The target is a dirigent-like protein from Geodermatophilaceae: MRRIAVLSACVLAGGLLGPSTALASQEGGDHDYRWIGVEDQFAIVLPNGETFTEDEEPTAGEEEAPPIGTRLFVSEVLYETEDGRTRGGEVGRIHVECTFQAVALNVLCDIAFVLDDGSQLHGTAAIDFSTQGTTEPLQVDIAVTGGTNDFFGATGEVSRLDISPTGGENAETVALYETNLVLAHEK

The starting design is a 63-residue minibinder: DEEAIYILKQKANQYRLLPFKSEEYLREKLEYYKKELGADDPDAKYFEKRVNKILELRKEKRQ

This is the structural model for those sequences.
Amino acid sequence: MRRIAVLSACVLAGGLLGPSTALASQEGGDHDYRWIGVEDQFAIVLPNGETFTEDEEPTAGEEEAPPIGTRLFVSEVLYETEDGRTRGGEVGRIHVECTFQAVALNVLCDIAFVLDDGSQLHGTAAIDFSTQGTTEPLQVDIAVTGGTNDFFGATGEVSRLDISPTGGENAETVALYETNLVLAHEK
Amino acid sequence: DEEAIYILKQKANQYRLLPFKSEEYLREKLEYYKKELGADDPDAKYFEKRVNKILELRKEKRQ
């Protein structure tokens, strides 16, 4: 029920969540942020240098998984959000690079949140696409590796939940980011 | 059940790995989405458009 309510409340949210029940987000302190990321750039680069964004035939063809060393590049526009559903003001970007590993469908990712004020938050994650996001929306915990300016000395995690809407070709790729940070001044 | 339908529709829109899948897999998945969502469902239609595009590009490149 709680996971269903989160997904329904994303759809609903304009409707999501309804009354204050099954909120997926953590209660925030002064340093807990919620952002919505909307993908606007995507590329896959194969080990042989072939690059494609979609609707292209890869040289590898009929493999179940991209070859070792294939890189996935994603960039998103970041927006503030108060309710985890509604986009507020644009505040920056995310850049993500994932590399496919020898174990099929497993990737290691580097993630940078780059805010318009120059602050950066950096992290890493491992994702196993063979098990994660297959029967539920993809949820990834990003280990914080550091930050600059407002994020100086940051440790902790960022949760990324796929909240992409449905509705065919015009549906955007959208994620909810929720931070759980410990900043240098709190140590 | 509504969450299961939402997840199925969301997965039909996932397209990052489709170019790596065999024609057999693509056609089987297309039939599955048509059956579960209905042939007129916008997400199933979009999946069909993507499958057809991939297969057309493969045919053109091999000729």

The site is mostly loops. The binder's first helix lies against the target's G133–P137 and D162–T166 stretches, and its third helix meets target T166–E169. The binder loop after the first helix reaches a hydrophobic patch (target I44, L46, P66 and F100) beside an acidic loop running from D55 to E64. All structures and binding outcomes here are computed, not measured.

## Candidate 1: E3L, K45L, R58K

Predicted binding is essentially unchanged, so the starting design remains the current lead. Binder L3 only grazes target P137, and position 45 has no steady contact with either side chain. K58 keeps the arginine's packing on target E57 and adds a salt bridge, without evident gain.

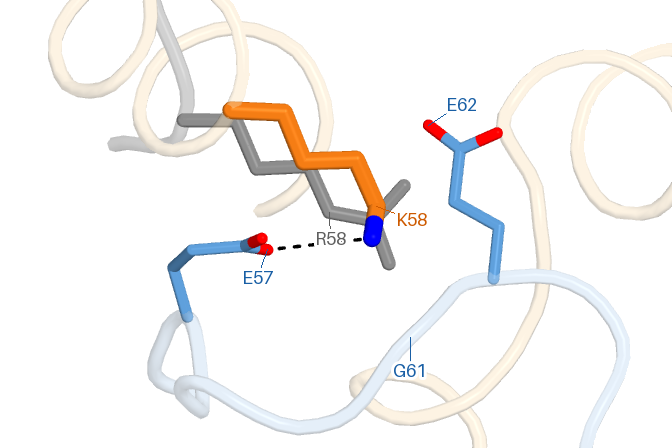
R58K near target E57, G61 and E62, with the old side chain gray, the new one orange and target residues blue. The close-ups each come from a single predicted structure, whose polar contacts are dashed; the text follows the consensus of the predictions, so the two can differ.

## Candidate 2: I54L

This mutation leaves predicted binding where it was and is not kept. The leucine brushes target E57 and P58, where isoleucine made no steady contact. Elsewhere, binder R16 gains a salt bridge to target E54 while binder F20 leaves target P58, and such shifts may cancel.

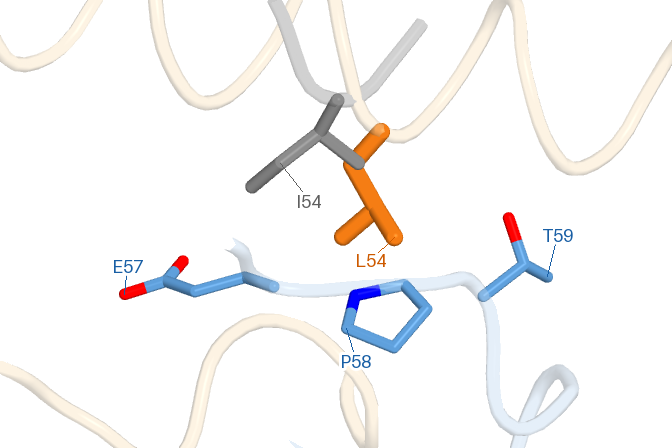
I54L with target E57, P58 and T59.

## Candidate 3: Y15G, D43E

The pair is predicted to weaken binding and is dropped. Binder E43 preserves the aspartate's hydrogen bonds to the backbone of target G167 and G168, although neighbouring P42 loses its packing on G167. Binder Y15 scarcely touched target T173, but glycine there might loosen the loop. Either mutation could be responsible.

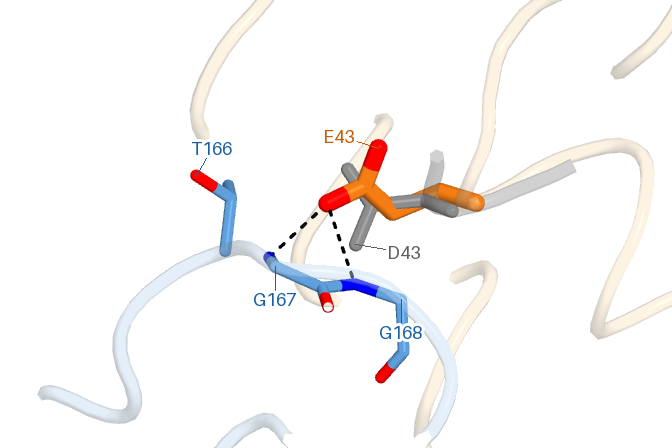
D43E with target T166, G167 and G168.

## Candidate 4: K21M

Predicted binding is stronger, and this becomes the current lead. The lysine hydrogen-bonded to the backbone of target E64. Methionine packs against that residue and makes a backbone-to-backbone hydrogen bond with target E63. Binder L8 and K11 also gain packing on target T135 and Q132, respectively. Even beside an acidic loop, a flexible nonpolar side chain apparently serves better than this positive charge.

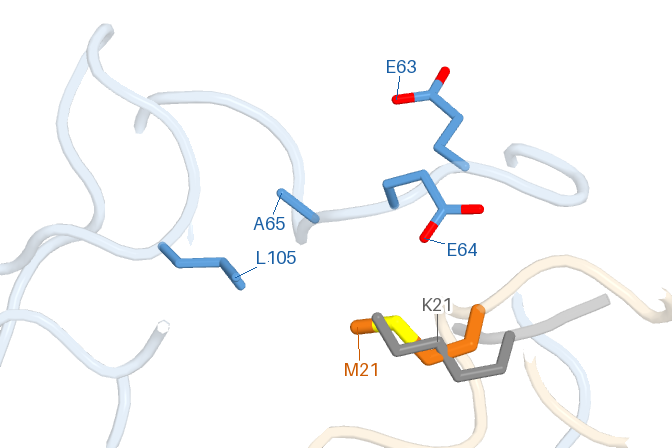
K21M with target E63, E64, A65 and L105.

## Candidate 5: K9A, K29F, K49T

Together these are predicted to weaken binding sharply, and they are discarded. In the current lead, binder K9 packs on target T166, K29 hydrogen-bonds to the backbone of G133, and K49 forms a salt bridge with E169. The variant has no reliable placement, so the cause is unresolved, though losing positive charge against an acidic target is plausible.

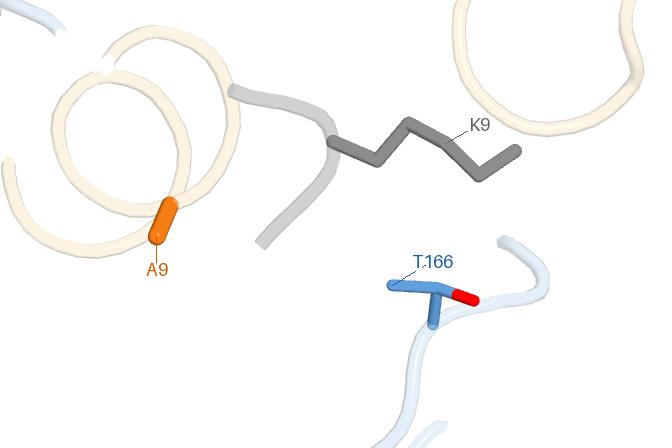
K9A near target T166, with the variant laid onto the earlier design's pose.

## Candidate 6: M21K, K45Q

Predicted binding is weaker, and the current lead stands. Restoring lysine trades the packing on target E64 for a hydrogen bond to its backbone, and the packing gained by binder L8 and K11 disappears. Position 45 still has no steady contact. With candidate 4, this points to the lost methionine.

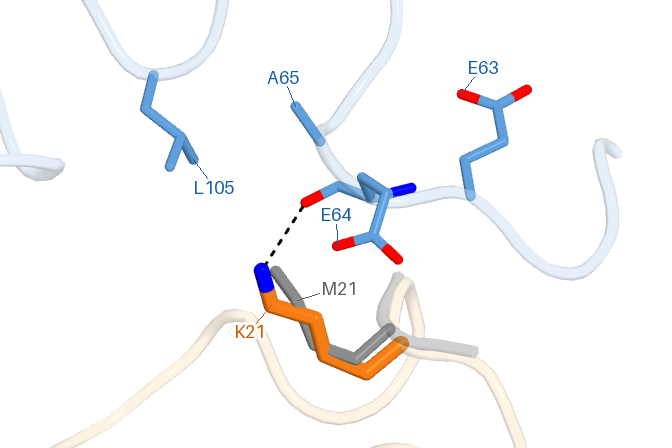
M21K with target E63, E64, A65 and L105.

## Candidate 7: P19Y, Y46D

A large drop in predicted binding rules this pair out. Binder P19 had packed on target D55 and P58, and binder Y46 on target G168 and E169. The variant cannot be positioned with confidence, and this candidate alone cannot separate added bulk at 19 from added charge at 46.

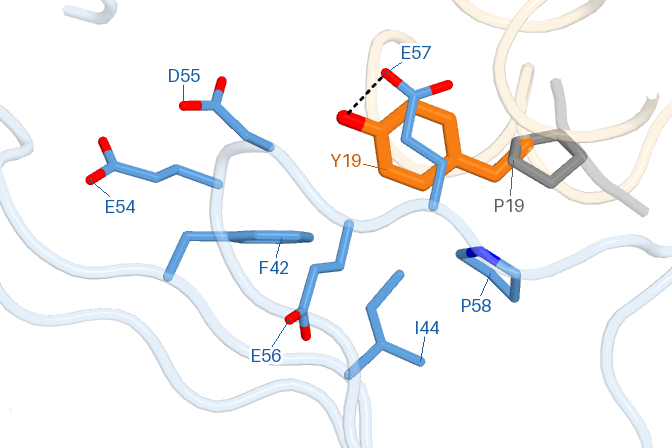
P19Y with target F42, I44 and E54–P58.

## Candidate 8: I7E, R50S

Predicted binding is far weaker, so neither mutation is retained. Binder I7 had rested on target T135 and P137, and binder R50 had formed a salt bridge with target D55. No dependable pose emerges. Placing a carboxylate near target E136 could be costly, as could removing the salt bridge.

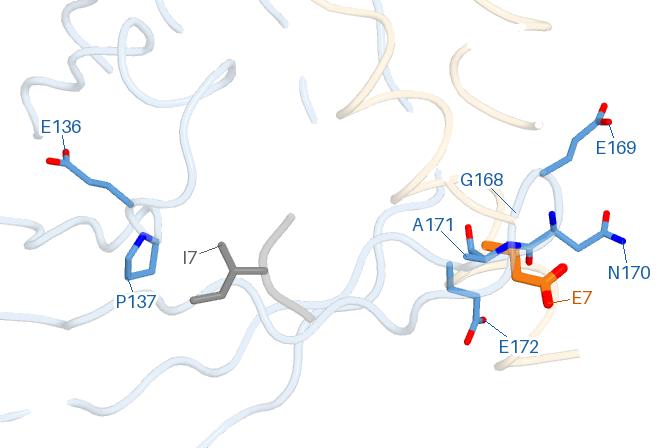
I7E near target E136, P137 and G168–E172, with the variant laid onto the earlier design's pose.

## Candidate 9: Q10M, D43R, K49W

These mutations are predicted to weaken binding greatly and are set aside. They replace the binder's hydrogen-bonding partners for target S164 (Q10) and G167–G168 (D43), along with its salt bridge to E169 (K49). The new arrangement is too uncertain to read, and no single change can be blamed.

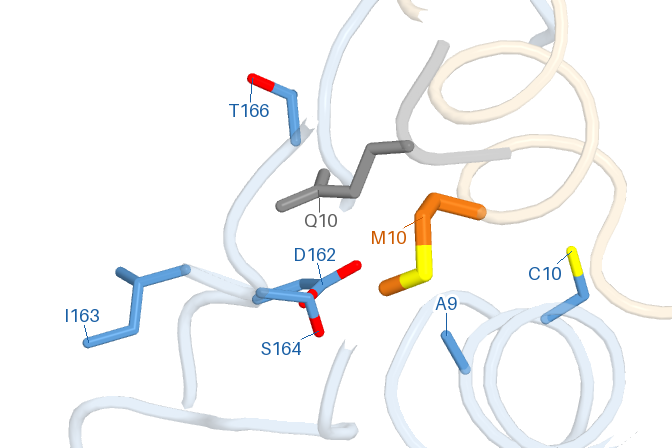
Q10M with target A9, C10, D162–S164 and T166.

## Candidate 10: Y46D

On its own, Y46D makes predicted binding much weaker, and the tyrosine stays. Its ring lay against target G168 and E169, whereas the variant finds no convincing pose. Aspartate probably both removes that packing surface and repels E169. This mutation would suffice to explain candidate 7, leaving P19Y unjudged.

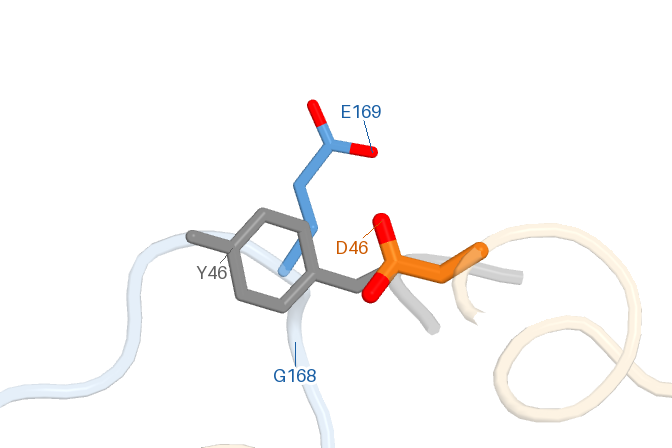
Y46D with target G168 and E169.

## Candidate 11: K11N, L17F, P19G

The combination is predicted to strengthen binding and becomes the current lead. Binder F17 keeps the leucine's contacts with target P66, F100 and F129 and also reaches I44 and Q132. G19 gives up packing on target D55 and P58 for a backbone hydrogen bond with G61. N11 retains the lysine's hydrogen bonds to the backbone of target T134 and E136, but loses T131 and Q132. Fuller hydrophobic packing and a more adaptable loop may both help, but neither is isolated.

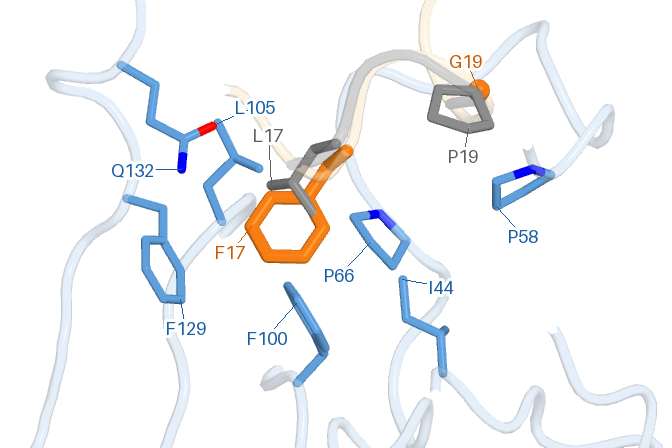
L17F and P19G with target I44, P58, P66, F100, L105, F129 and Q132.

## Candidate 12: S22Y, D43T, Y46N

Predicted binding weakens, and the current lead is unchanged. Binder Y22 spreads over target E62–E64, which the serine hardly reached, and N46 still packs on G168 and E169. T43, however, exchanges the aspartate's hydrogen bonds to target G167 and G168 for one to T166. That exchange or the smaller residue at 46 may outweigh the added contact.

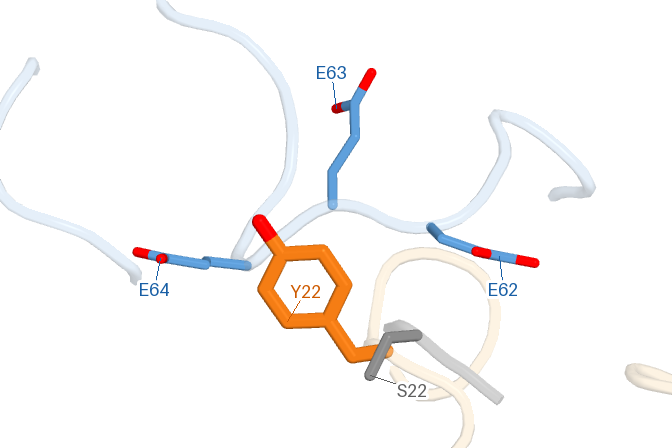
S22Y with target E62, E63 and E64.

## Candidate 13: F17M

Predicted binding holds steady, and phenylalanine is retained. Methionine keeps target P66 and F100 and picks up L105 while losing I44, F129 and Q132. The patch seems to accept different large hydrophobic side chains, with no strict need for a ring.

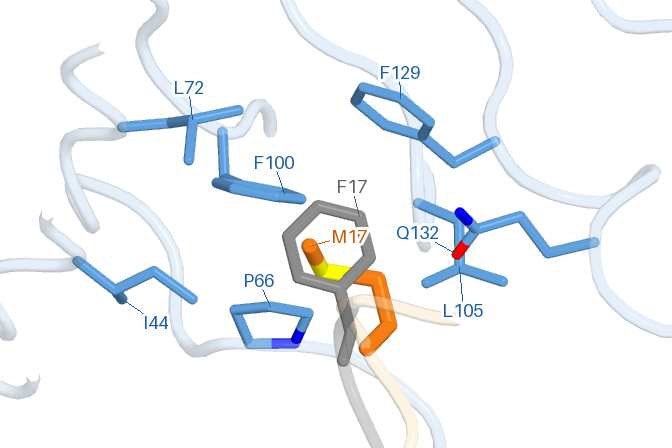
F17M with target I44, P66, L72, F100, L105, F129 and Q132.

## Candidate 14: I7L, N11Q, G19P

These make no appreciable difference to predicted binding and are not adopted. Binder L7 still covers target T135 and P137, Q11 hydrogen-bonds to the backbone of G133 and T134, and P19 packs on E56 and E57 instead of bonding to G61. Proline's return cautions against crediting glycine alone for candidate 11.

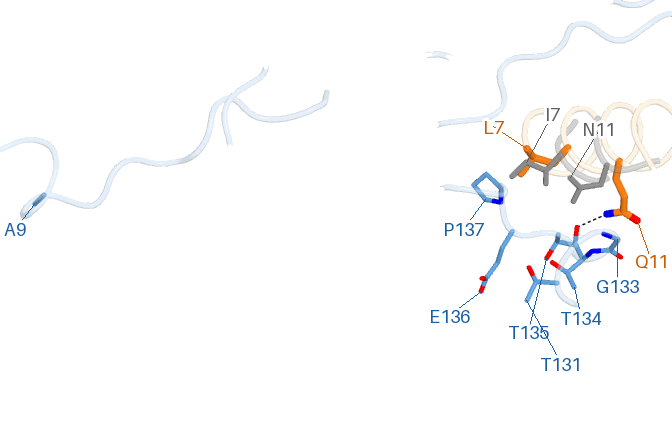
N11Q and I7L with target A9, T131 and G133–P137.

## Candidate 15: A4E

The mutation is predicted to leave binding much the same, so alanine stays. Either residue packs on target T135, suggesting that this binder position has room for a longer, charged side chain.

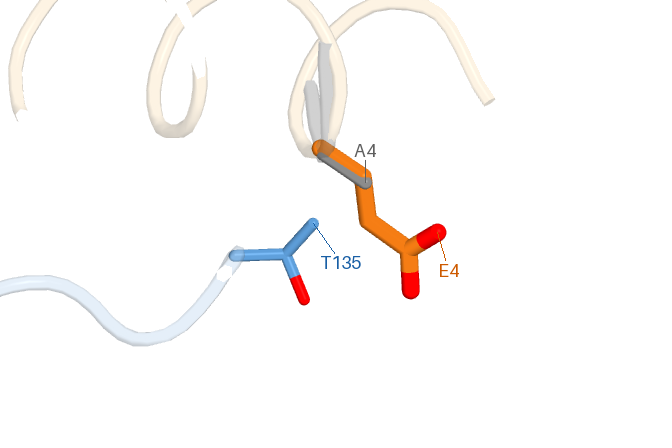
A4E with target T135.

## Candidate 16: L8F, K9R, Y32F

This set is predicted to weaken binding and is not carried forward. Binder F8 shifts from target T134 and T135 to G133 and T134, R9 still packs on T166, and F32 loses the tyrosine's marginal contacts. Binder Y6 also loses its hydrogen bond to target S164. A bulkier residue at 8 might displace the helix, though the mutations cannot be disentangled.

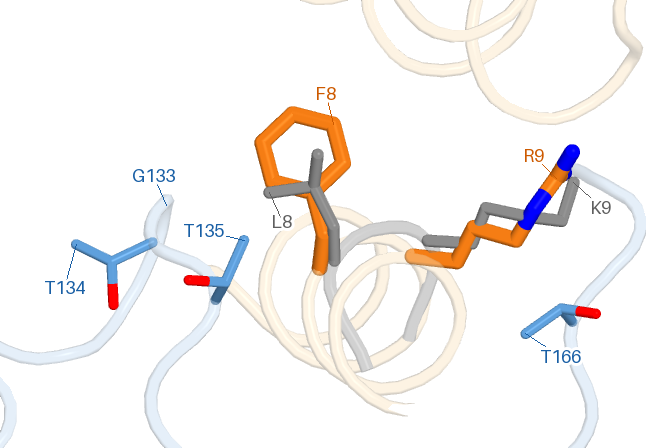
L8F and K9R with target G133–T135 and T166.

## Candidate 17: E3L, A44V

Predicted binding is neither stronger nor weaker, and the current lead remains. Neither binder position makes steady contact before or after. Binder Q10 gains a hydrogen bond to target D162, with no apparent benefit.

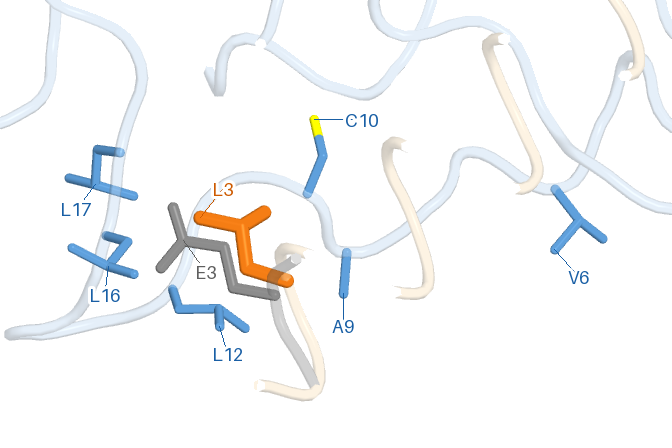
E3L with target V6, A9, C10, L12, L16 and L17.

## Candidate 18: Y15F, Y33F

Removing both hydroxyls is predicted to strengthen binding, and the pair is kept. Binder F15 stays on target Q132 but leaves G133, while F33 loses the tyrosine's hydrogen bond to the G133 backbone and makes only glancing contact. These local losses do not explain the gain. It may come from adjustments elsewhere, as binder N11 bonds to target T131, F17 reaches L72 and G19 bonds to E57.

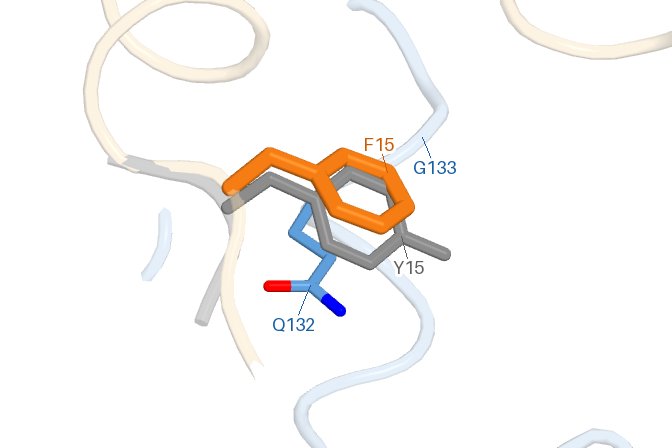
Y15F with target Q132 and G133.

## The final design

Candidate 18 is the best overall, carrying K11N, Y15F, L17F, P19G, K21M and Y33F. Its interface is confidently modelled, and its predicted binding is far stronger than the starting design's.

Final sequence: DEEAIYILKQNANQFRFLGFMSEEYLREKLEYFKKELGADDPDAKYFEKRVNKILELRKEKRQ

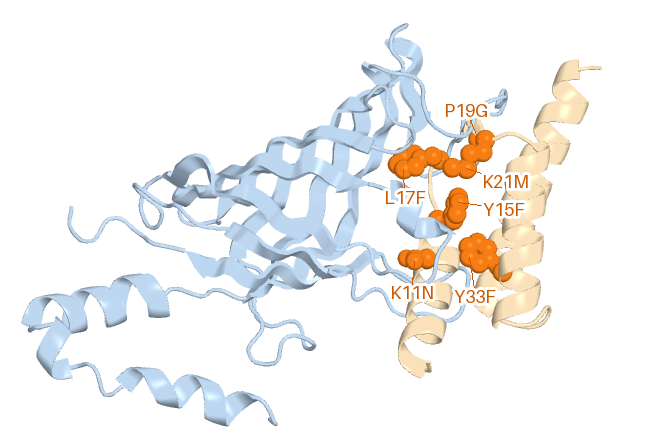
The final complex, with the target pale blue, the binder pale orange and side chains that differ from the start as orange spheres.

## What this target wants

The predictions favor a binder loop with large hydrophobic residues at 17 and 20, covering the patch around target I44, P66 and F100, and with R16 paired to target E39. Methionine at binder 21, packed on target E64, is the best-supported single gain. Phenylalanines at 15 and 33 are favored as a pair.

On the first helix, the favored designs place aliphatic side chains at 7 and 8 against target T134–P137, with polar groups at 6, 10 and 11 bonding to exposed target backbone. On the third, they keep D43, Y46 and K49 against target G167–E169.

The clearest thing to avoid is aspartate at binder 46. Combinations that remove the binder's salt bridges, replace D43, or put an acid at 7 or a ring at 8 also fare poorly, although the individual costs are unknown. Changes at binder 3, 4, 44 and 54 offer little predicted benefit.